Interviewer: The target is acyl carrier protein from Nocardiaceae: MTVSDTADRTIAHTVVECINLEVPSVPLDVDRDAELAAYGLNSMKAVEVLFGLEDAFHISIEEDELADDTFVSVQSIVDFLVKEKNVADH

The starting antibody Fv, numbered sequentially along each chain, is: VH: EVQLVQSGGDLVQPGGSLRLSCAVSGFDIDKSFLTWVRQAPGRGLEWVSLIYGKIFIRYADSVKGRFTISRDNSKNTLYLQMNSLRVEDTAVYYCARTTGSEGDNYYIQYWGQGTLVTVSS VL: DIQMTQSPSALSASVGDRVTITCQASQDIFNALNWYQQKPGKAPKLLIYDASTLQTGVPSRFSGGGSGTDFTFTISSLQPEDIATYYCHQSWEIPMTFGQGTKVELK

The two are predicted to dock like this:
């Protein structure tokens, strides 16, 4: 396992924990590509998850940085954090 | 004790502007969904706008581009700036705090007392 | 947008009657459905959230049920102080929407 693979998995794990805190019906082992809306993630819960992510990763997220599909899955959130916010594993 | 105390209602002409204020106490204004809901005379309830944190802001289509929701955390006050007012904006305006349930629902537990805005020539 | 259709728009009933109001969502909203009571000149008051959970301090004669798209609100034994307009409300997605209301009057 490379350092990059470990970092990616750590980010995804933190994302899932933030989601599970706000939407307990999303299991901690959810498929990274599963549609989160099917588990009960609605637009207002997504906002609470977003602020949890800001706290967990010590970043600031502006609304104009979010696409309509940013919160579709764990993977789309991870992609956003890595590519748009330059999050690295810590 | 949660309280929302409203002010700023008035009679204005079409095309005019008005700012509504909602002084809040008893909760963390920074970490709360704050909402405006209006009710035209003899009509039902209509959601108008919502704010959470600094940047999550949403508007009903009927008011987009004309109304601006904002907050001043130092004064614990929610505002609704209403521009380009129309006769159909005539309503009692309620500010409210929306509470998240453990599930995926949100409900409006705390309401201000309402303030009347009349738009008439 | 999610449309909320409430029935009936008005009803008359006697003290002690069972009153039932229905609310239908245009799409699945799971249990994200709330009920409010509003008396003339007053702000709405939350009675029921999550479709069936009674808010603290609300009398047990009020109840709610349903899930998905079809919801009911029941007053098991109407009291004079229950004369009001009742609204259902969905918060599954923005824009949040209300039913058009049901006015409950004494016969």
């Amino acid at each position: 396992m490379t350092v990059s693979d470990t970092a990616d998995r750590t980010i995804a794990h933190t994302v899932v924990e933030c989601i599970n805190l706000e939407v307990p019906s999303v299991p901690l082992d959810v498929d990274r590509d599963a549609e989160l809306a099917a588990y009960g993630l609605n637009s207002m819960k997504a906002v609470e998850v977003l602020f949890g992510l800001e706290d967990a990763f010590h970043i600031s997220i502006e609304e104009d940085e979010l696409a309509d599909d940013t919160f579709v899955s764990v993977q789309s959130i991870v992609d956003f954090l890595v590519k748009e916010k330059n999050v690295a594993d810590h | 004790e949660v309280q929302l105390v409203q002010s700023g209602g008035d009679l204005v002409q079409p095309g005019g502007s008005l700012r509504l204020s909602c002084a809040v106490s008893g909760f963390d204004i920074d970490k709360s969904f704050l909402t405006w809901v209006r009710q035209a005379p003899g009509r039902g309830l209509e959601w108008v706008s919502l704010i959470y944190g600094k940047i999550f802001i949403r508007y009903a289509d009927s008011v987009k581009g004309r109304f601006t929701i904002s907050r001043d955390n130092s004064k614990n006050t929610l505002y609704l700036q209403m521009n380009s007012l129309r006769v159909e904006d005539t309503a009692v305006y309620y500010c409210a705090r929306t509470t998240g349930s453990e599930g995926d629902n949100y409900y409006i537990q705390y309401w201000g007392q309402g303030t009347l805005v009349t738009v008439s020539s | 947008d999610i449309q909320m259709t409430q029935s009936p728009s008005a009803l008359s009933a006697s003290v002690g009657d069972r009153v039932t109001i229905t609310c239908q969502a245009s799409q699945d909203i799971f249990n994200a459905l709330n009920w409010y009571q509003q008396k003339p000149g007053k702000a709405p008051k939350l009675l029921i959230y999550d479709a069936s959970t009674l808010q603290t301090g609300v009398p047990s004669r009020f109840s709610g049920g349903g899930s998905g798209t079809d919801f009911t609100f029941t007053i098991s034994s109407l009291q004079p102080e229950d004369i009001a307009t009742y609204y259902c409300h969905q918060s599954w997605e923005i824009p949040m929407t209300f039913g058009q209301g049901t006015k409950v009057e004494l016969k």

Designer: All structures and binding outcomes here are computed rather than measured.

Interviewer: Is VH Thr98Ile expected to increase affinity for the target?

Designer: Yes, an increase is expected. The starting design has no reliable binding pose, whereas Ile98, in CDR-H3, rests against target Met44. Replacing a hydroxyl with hydrocarbon plausibly suits that greasy methionine. This design becomes the incumbent, the one we build on.

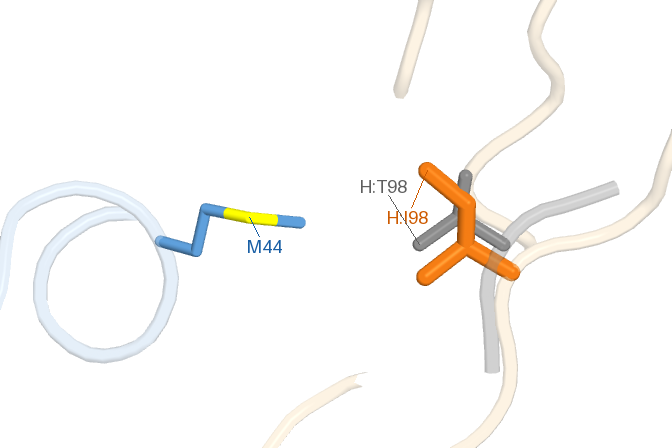
VH Thr98Ile beside target Met44, with the old side chain gray, the new one orange and target residues blue. The close-ups each come from a single predicted structure, whose polar contacts are dashed; a bond that most other predictions lack is treated as absent in the text.

Interviewer: Predict the consequence of VH Tyr106His for target engagement.

Designer: Probably stronger engagement, so it stays. Both rings touch target Met44 and Lys45 and hydrogen-bond to Glu48, though histidine gives up packing against that glutamate. The smaller ring may fit more comfortably, but the contacts don't explain the gain.

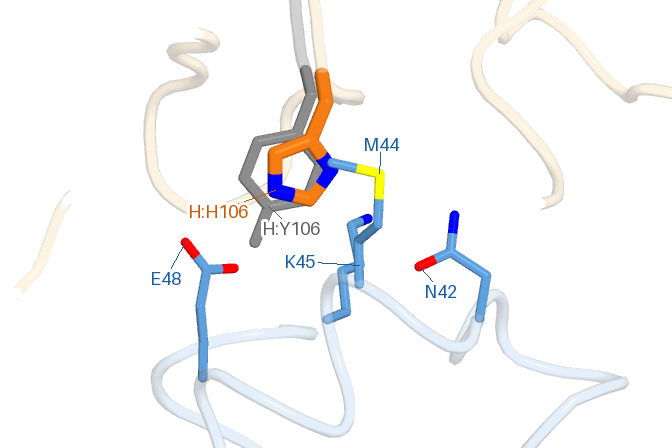
VH Tyr106His with target Asn42, Met44, Lys45 and Glu48.

Interviewer: Does VH Tyr52Lys + VL Trp92Tyr push affinity up or down?

Designer: Up, by prediction, and both carry forward. In CDR-H2, Lys52 leaves target Val47, keeps Phe51 and forms a salt bridge with Glu48. In CDR-L3, Tyr92 still lies against target Asn42 but loses the backbone hydrogen bond there and the Gly40 contact. Charge pairing may help, though neither mutation is isolated.

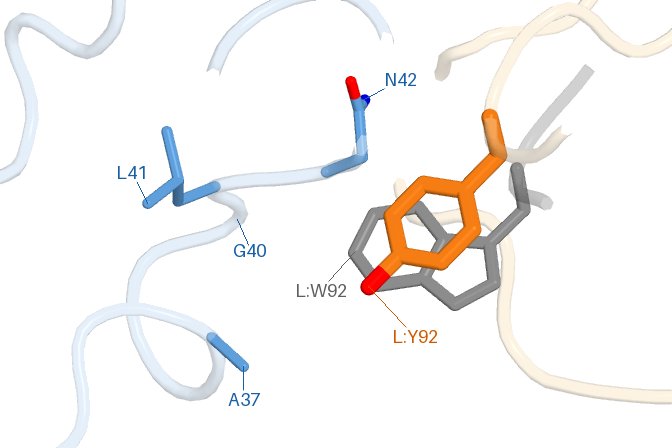
VL Trp92Tyr with target Ala37, Gly40, Leu41 and Asn42.

Interviewer: Should we expect higher affinity from VH Leu50Ile + VH Gly53Pro + VL Ser91Thr?

Designer: No; little change is expected, and the incumbent stands. Either side chain at VH 50 meets target Met44. Before and after, VH 53 only grazes target Phe51, and VL 91 target Asn42 and Met44.

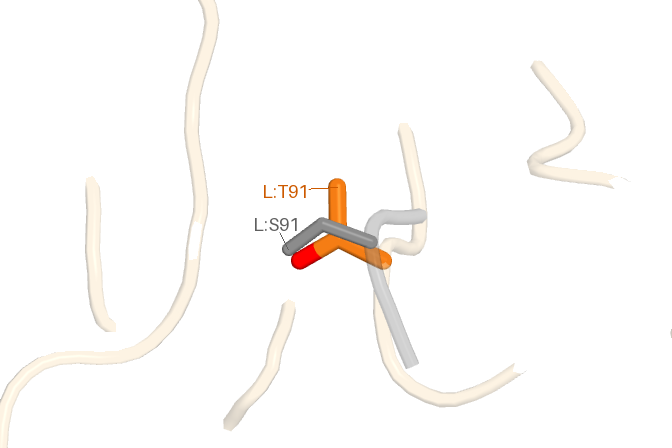
VL Ser91Thr, with no target residue near enough to draw.

Interviewer: What does VH Ile55Lys + VH Gly100Lys do to engagement?

Designer: It is predicted to strengthen it, giving a new incumbent. VH Lys55 trades packing on target Glu62 and Glu63 for a salt bridge with Glu54 and a hydrogen bond to the Ile61 backbone. VH Lys100 pairs with target Glu22 and lies along Glu48, which glycine hardly reaches. Positive charges seem to suit this acidic surface, though the two contributions can't be separated.

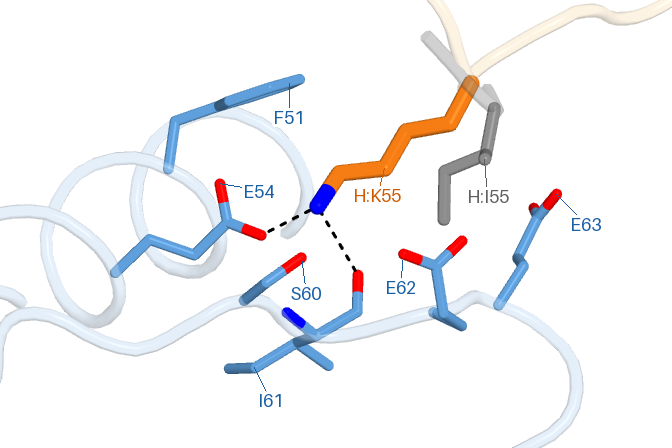
VH Ile55Lys with target Glu54, Ile61, Glu62 and Glu63.

Interviewer: Which way does VH Lys55Trp + VH Gly103Trp move affinity?

Designer: Far down, in the prediction, so both are dropped. VH Trp55 covers target Leu50, Glu62, Glu63 and Leu66 but sacrifices the Glu54 salt bridge. VH Trp103 meets target Pro24 and loses glycine's backbone hydrogen bond with Leu21. The added packing apparently can't repay those polar losses.

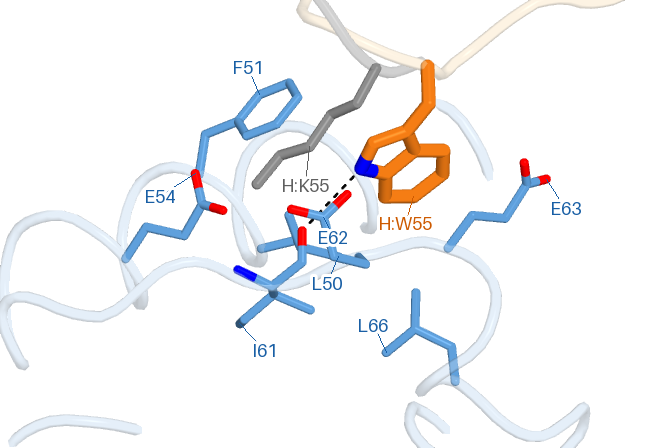
VH Lys55Trp with target Leu50, Glu54, Glu62, Glu63 and Leu66.

Interviewer: Is VH Lys52Arg + VH Arg58Gly + VH Gly103Asn expected to raise affinity?

Designer: No; a large decrease is expected, and the incumbent stays. VH Arg52 preserves the bridge to target Glu48, but VH Gly58 loses the one to target Glu63. VH Asn103 loses the backbone bond with target Leu21. Either loss could matter.

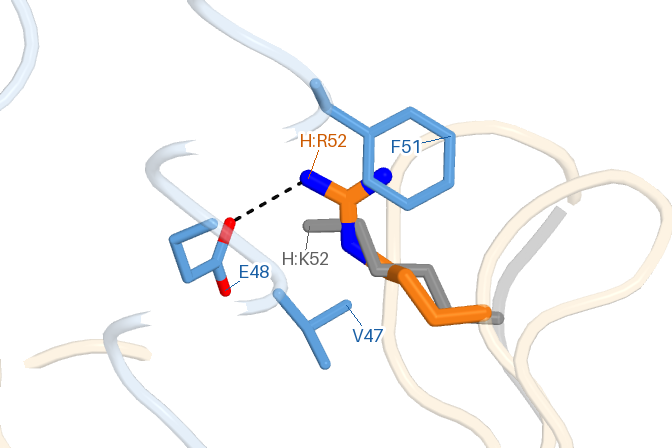
VH Lys52Arg with target Val47, Glu48 and Phe51.

Interviewer: Predict how VH Arg58Ala + VL Ile94Val affects engagement.

Designer: Probably weaker engagement, so neither is kept. VL Val94 retains isoleucine's contacts with target Ser43 and Met44. VH Ala58, short and uncharged, cannot bridge to target Glu63, which is the likelier cause.

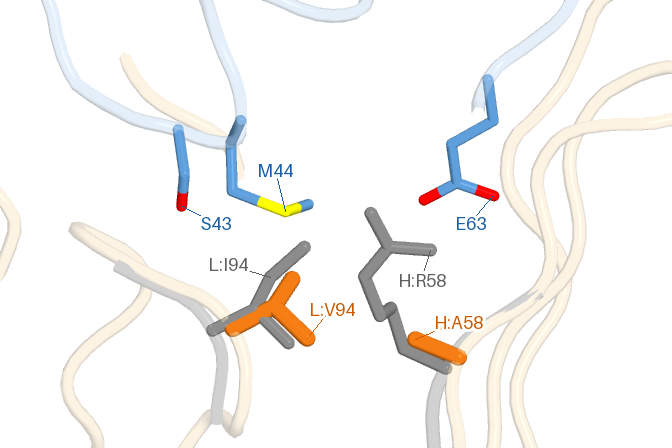
VL Ile94Val and VH Arg58Ala with target Ser43, Met44 and Glu63.

Interviewer: Your opinion on VH Lys55His + VL Phe30Thr + VL Ile94Trp: affinity up or down?

Designer: Sharply down, as modelled, and we discard them. VH His55 has a hydrogen bond to target Glu54 in place of the salt bridge. VL Thr30 loses the ring's packing across target Ala38, Tyr39 and Gly40, while VL Trp94 holds target Ser43 but leaves Met44. The cost may be shared.

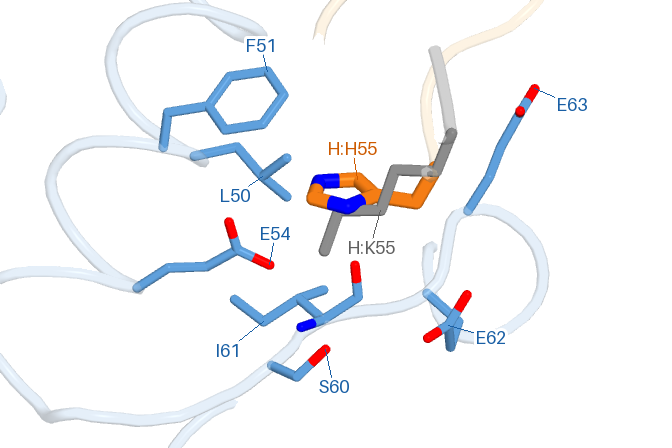
VH Lys55His with target Glu54, Ile61 and Glu62.

Interviewer: Would VH Ile57Thr + VL Met96Asn increase affinity?

Designer: No; no real change is expected, so the incumbent holds. VH 57 goes from no stable contact to brushing target Glu63, and VL 96 skims target Met44 either way. Both look peripheral.

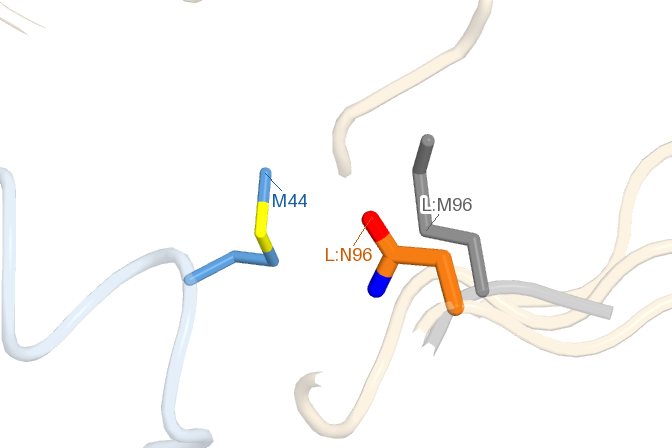
VL Met96Asn beside target Met44.

Interviewer: What follows for engagement from VH Asp104Lys alone?

Designer: Predicted engagement is about the same, and it isn't adopted. Aspartate scarcely reaches target Lys45, while lysine settles against target Glu22 and Pro24. Losses elsewhere, including VH Ile98 on target Met44, may offset that.

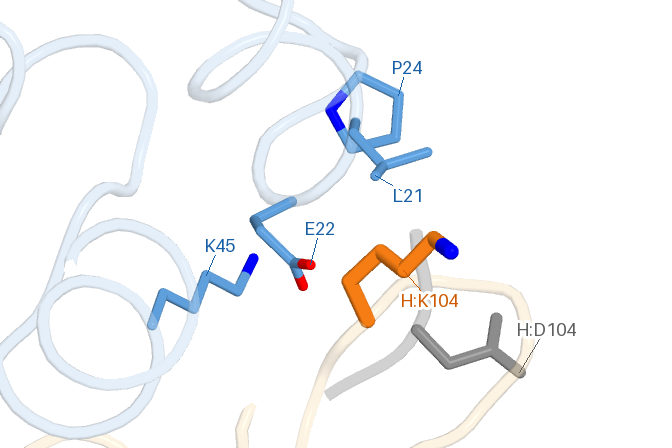
VH Asp104Lys with target Leu21, Glu22, Pro24 and Lys45.

Interviewer: Does VH Asp104Lys + VL Ser91Ala send affinity up or down?

Designer: Neither direction, the prediction suggests, so the incumbent remains. VH Lys104 again meets target Glu22 and Pro24, now also bonding to the Leu21 backbone. VL Ala91 sheds a faint contact with target Asn42. Other contacts come and go, with no evident net benefit.

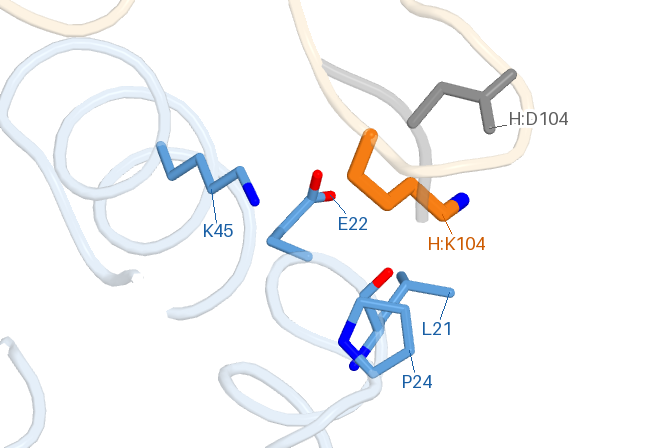
VH Asp104Lys near target Leu21, Glu22, Pro24 and Lys45.

Interviewer: Is an affinity gain expected from VH Phe33Arg + VH Gly103Leu + VH His106Thr?

Designer: No; a large drop is expected, and they are rejected. In the incumbent, VH Phe33 covers target Met44 and Val47, VH Gly103 bonds to target Leu21, and VH His106 to target Glu48. Removing two rings may undermine the central packing, but the variant has no trustworthy pose to inspect.

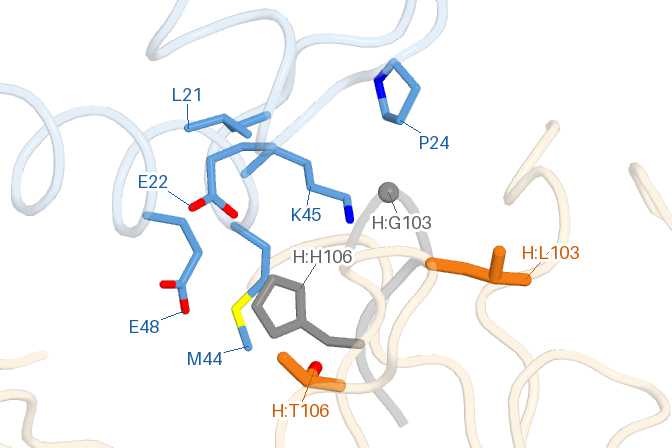
VH His106Thr and VH Gly103Leu with target Leu21, Met44, Lys45 and Glu48.

Interviewer: Predict engagement for VH Asp104Lys + VL Ser91Ala + VL Met96Asn.

Designer: Probably stronger, and all three join the incumbent. VH Lys104 reaches target Glu22 and Pro24, while both VL positions still only brush target Met44. Nearby, VL Tyr92 gains a backbone-to-backbone hydrogen bond with that methionine. Each mutation has appeared in a neutral step, so the benefit seems to depend on combination, perhaps because smaller side chains let CDR-L3 settle.

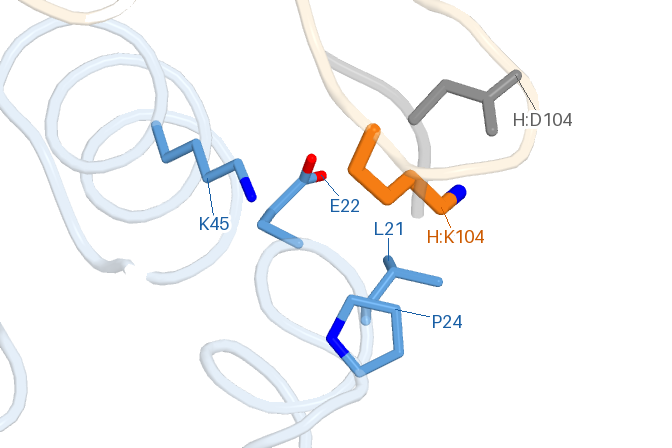
VH Asp104Lys alongside target Leu21, Glu22, Pro24 and Lys45.

Interviewer: Where does VH Leu50Thr + VL Phe30Val + VL Asn96Arg take affinity?

Designer: Steeply down, by prediction, so none is retained. VL Arg96 presses on target Met44, but VH Thr50 loses its light touch there, and VL Val30 no longer reaches target Gly40. Shrinking VL Phe30 again accompanies a large loss, though other mutations confound both cases.

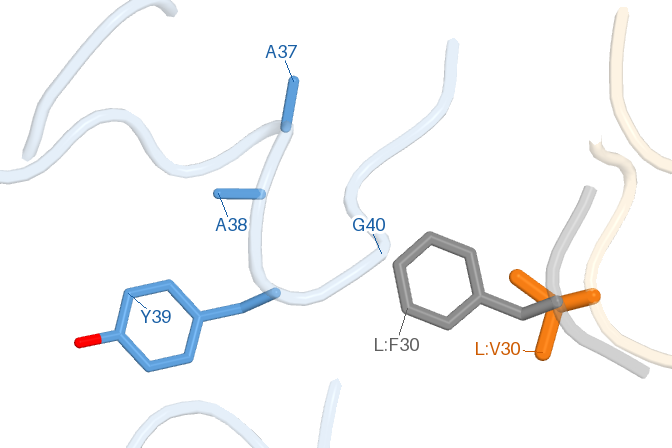
VL Phe30Val with target Ala37, Ala38, Tyr39 and Gly40.

Interviewer: Is VH Arg58Tyr + VH Lys104Gly + VL Tyr92Phe expected to increase affinity?

Designer: Yes, an increase is expected, making this the incumbent. VH Tyr58 replaces the salt bridge to target Glu63 with a hydrogen bond and packs against Glu63 and Val47, suggesting that this position needs contact more than charge. VH Gly104 gives up packing on target Glu22 and Pro24, and VL Phe92 keeps tyrosine's contacts with target Asn42 and Met44. No single mutation can claim the gain.

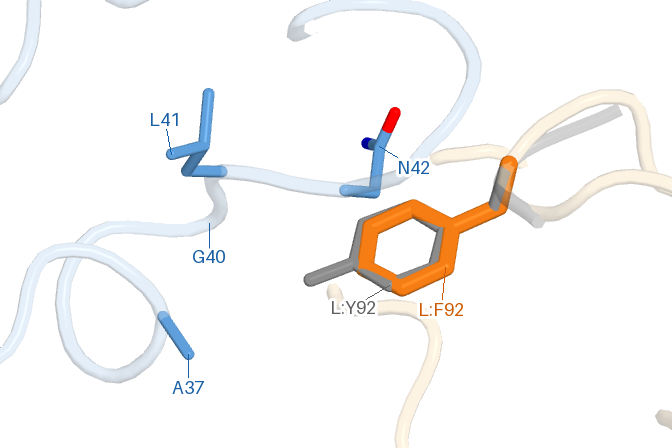
VL Tyr92Phe with target Ala37, Gly40, Leu41 and Asn42.

Interviewer: How does engagement respond to VH His106Leu + VL Phe30Leu?

Designer: It is predicted to be much weaker, so both rings stay. VH Leu106 keeps target Met44 but loses Lys45 and Glu48, having no side-chain donor for the hydrogen bond. VL Leu30 leaves target Tyr39 and merely grazes Gly40. Hydrophobicity alone seems insufficient for at least one of these positions.

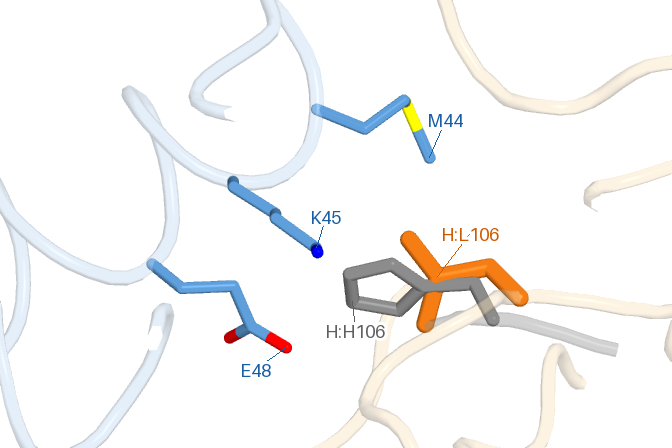
VH His106Leu with target Met44, Lys45 and Glu48.

Interviewer: Would you put affinity up or down with VH Ile98Glu + VL Glu93Pro?

Designer: Far down, as computed, and the incumbent is unchanged. VL Pro93 loses packing on target Asn42 and the hydrogen bonds to Ser43; proline lacks both a polar side chain and a backbone NH. VH 98 remains at the edge of target Met44, where a charge may also be costly.

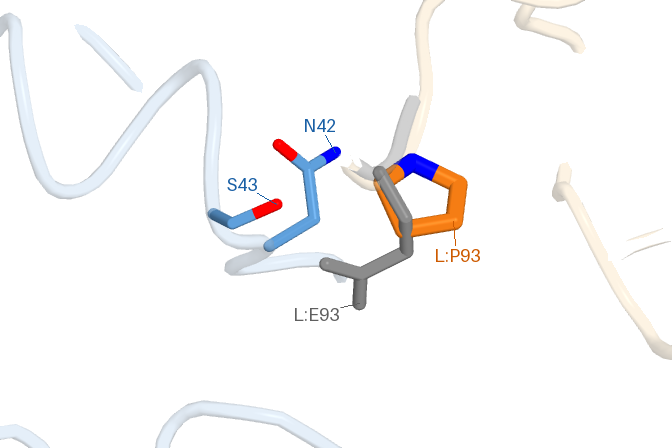
VL Glu93Pro with target Asn42 and Ser43.

Interviewer: Which design is best overall?

Designer: The present incumbent, predicted to be far better than the start, with a confidently modelled interface. It carries VH Tyr52Lys + Ile55Lys + Arg58Tyr + Thr98Ile + Gly100Lys + Asp104Gly + Tyr106His and VL Ser91Ala + Trp92Phe + Met96Asn.

Its sequence is: VH: EVQLVQSGGDLVQPGGSLRLSCAVSGFDIDKSFLTWVRQAPGRGLEWVSLIKGKKFIYYADSVKGRFTISRDNSKNTLYLQMNSLRVEDTAVYYCARITKSEGGNHYIQYWGQGTLVTVSS VL: DIQMTQSPSALSASVGDRVTITCQASQDIFNALNWYQQKPGKAPKLLIYDASTLQTGVPSRFSGGGSGTDFTFTISSLQPEDIATYYCHQAFEIPNTFGQGTKVELK

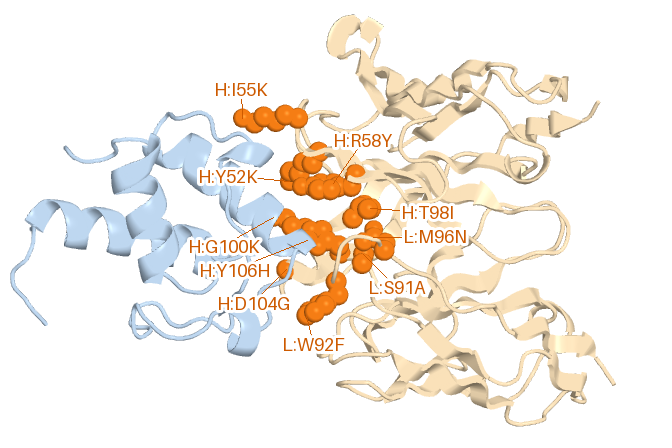
The final complex, target pale blue and binder pale orange, with side chains that differ from the start as orange spheres.

Interviewer: What does this target want from a binder?

Designer: The predictions favor lysines facing its glutamates: VH 52 at target Glu48, VH 55 at target Glu54 and Glu62, and VH 100 at target Glu22. They favor nonpolar cover for target Met44, Val47, Leu50 and Phe51, supplied by VH Phe33, Leu50 and Phe56 and VL Ile94. Rings that also hydrogen-bond suit VH 58 and 106, as tyrosine and histidine.

In VL, the favored design lays Phe30 over target Tyr39 and Gly40, while VL Phe92, Glu93 and Ile94 hold target Asn42 through Met44, partly by backbone bonds.

Avoid trading away the charge at VH 55, truncating VH 58, enlarging VH Gly103, removing the rings at VH 33, VH 106 or VL 30, and introducing glutamate at VH 98 or proline at VL 93. Those warnings come from combined mutations, so each is an inference.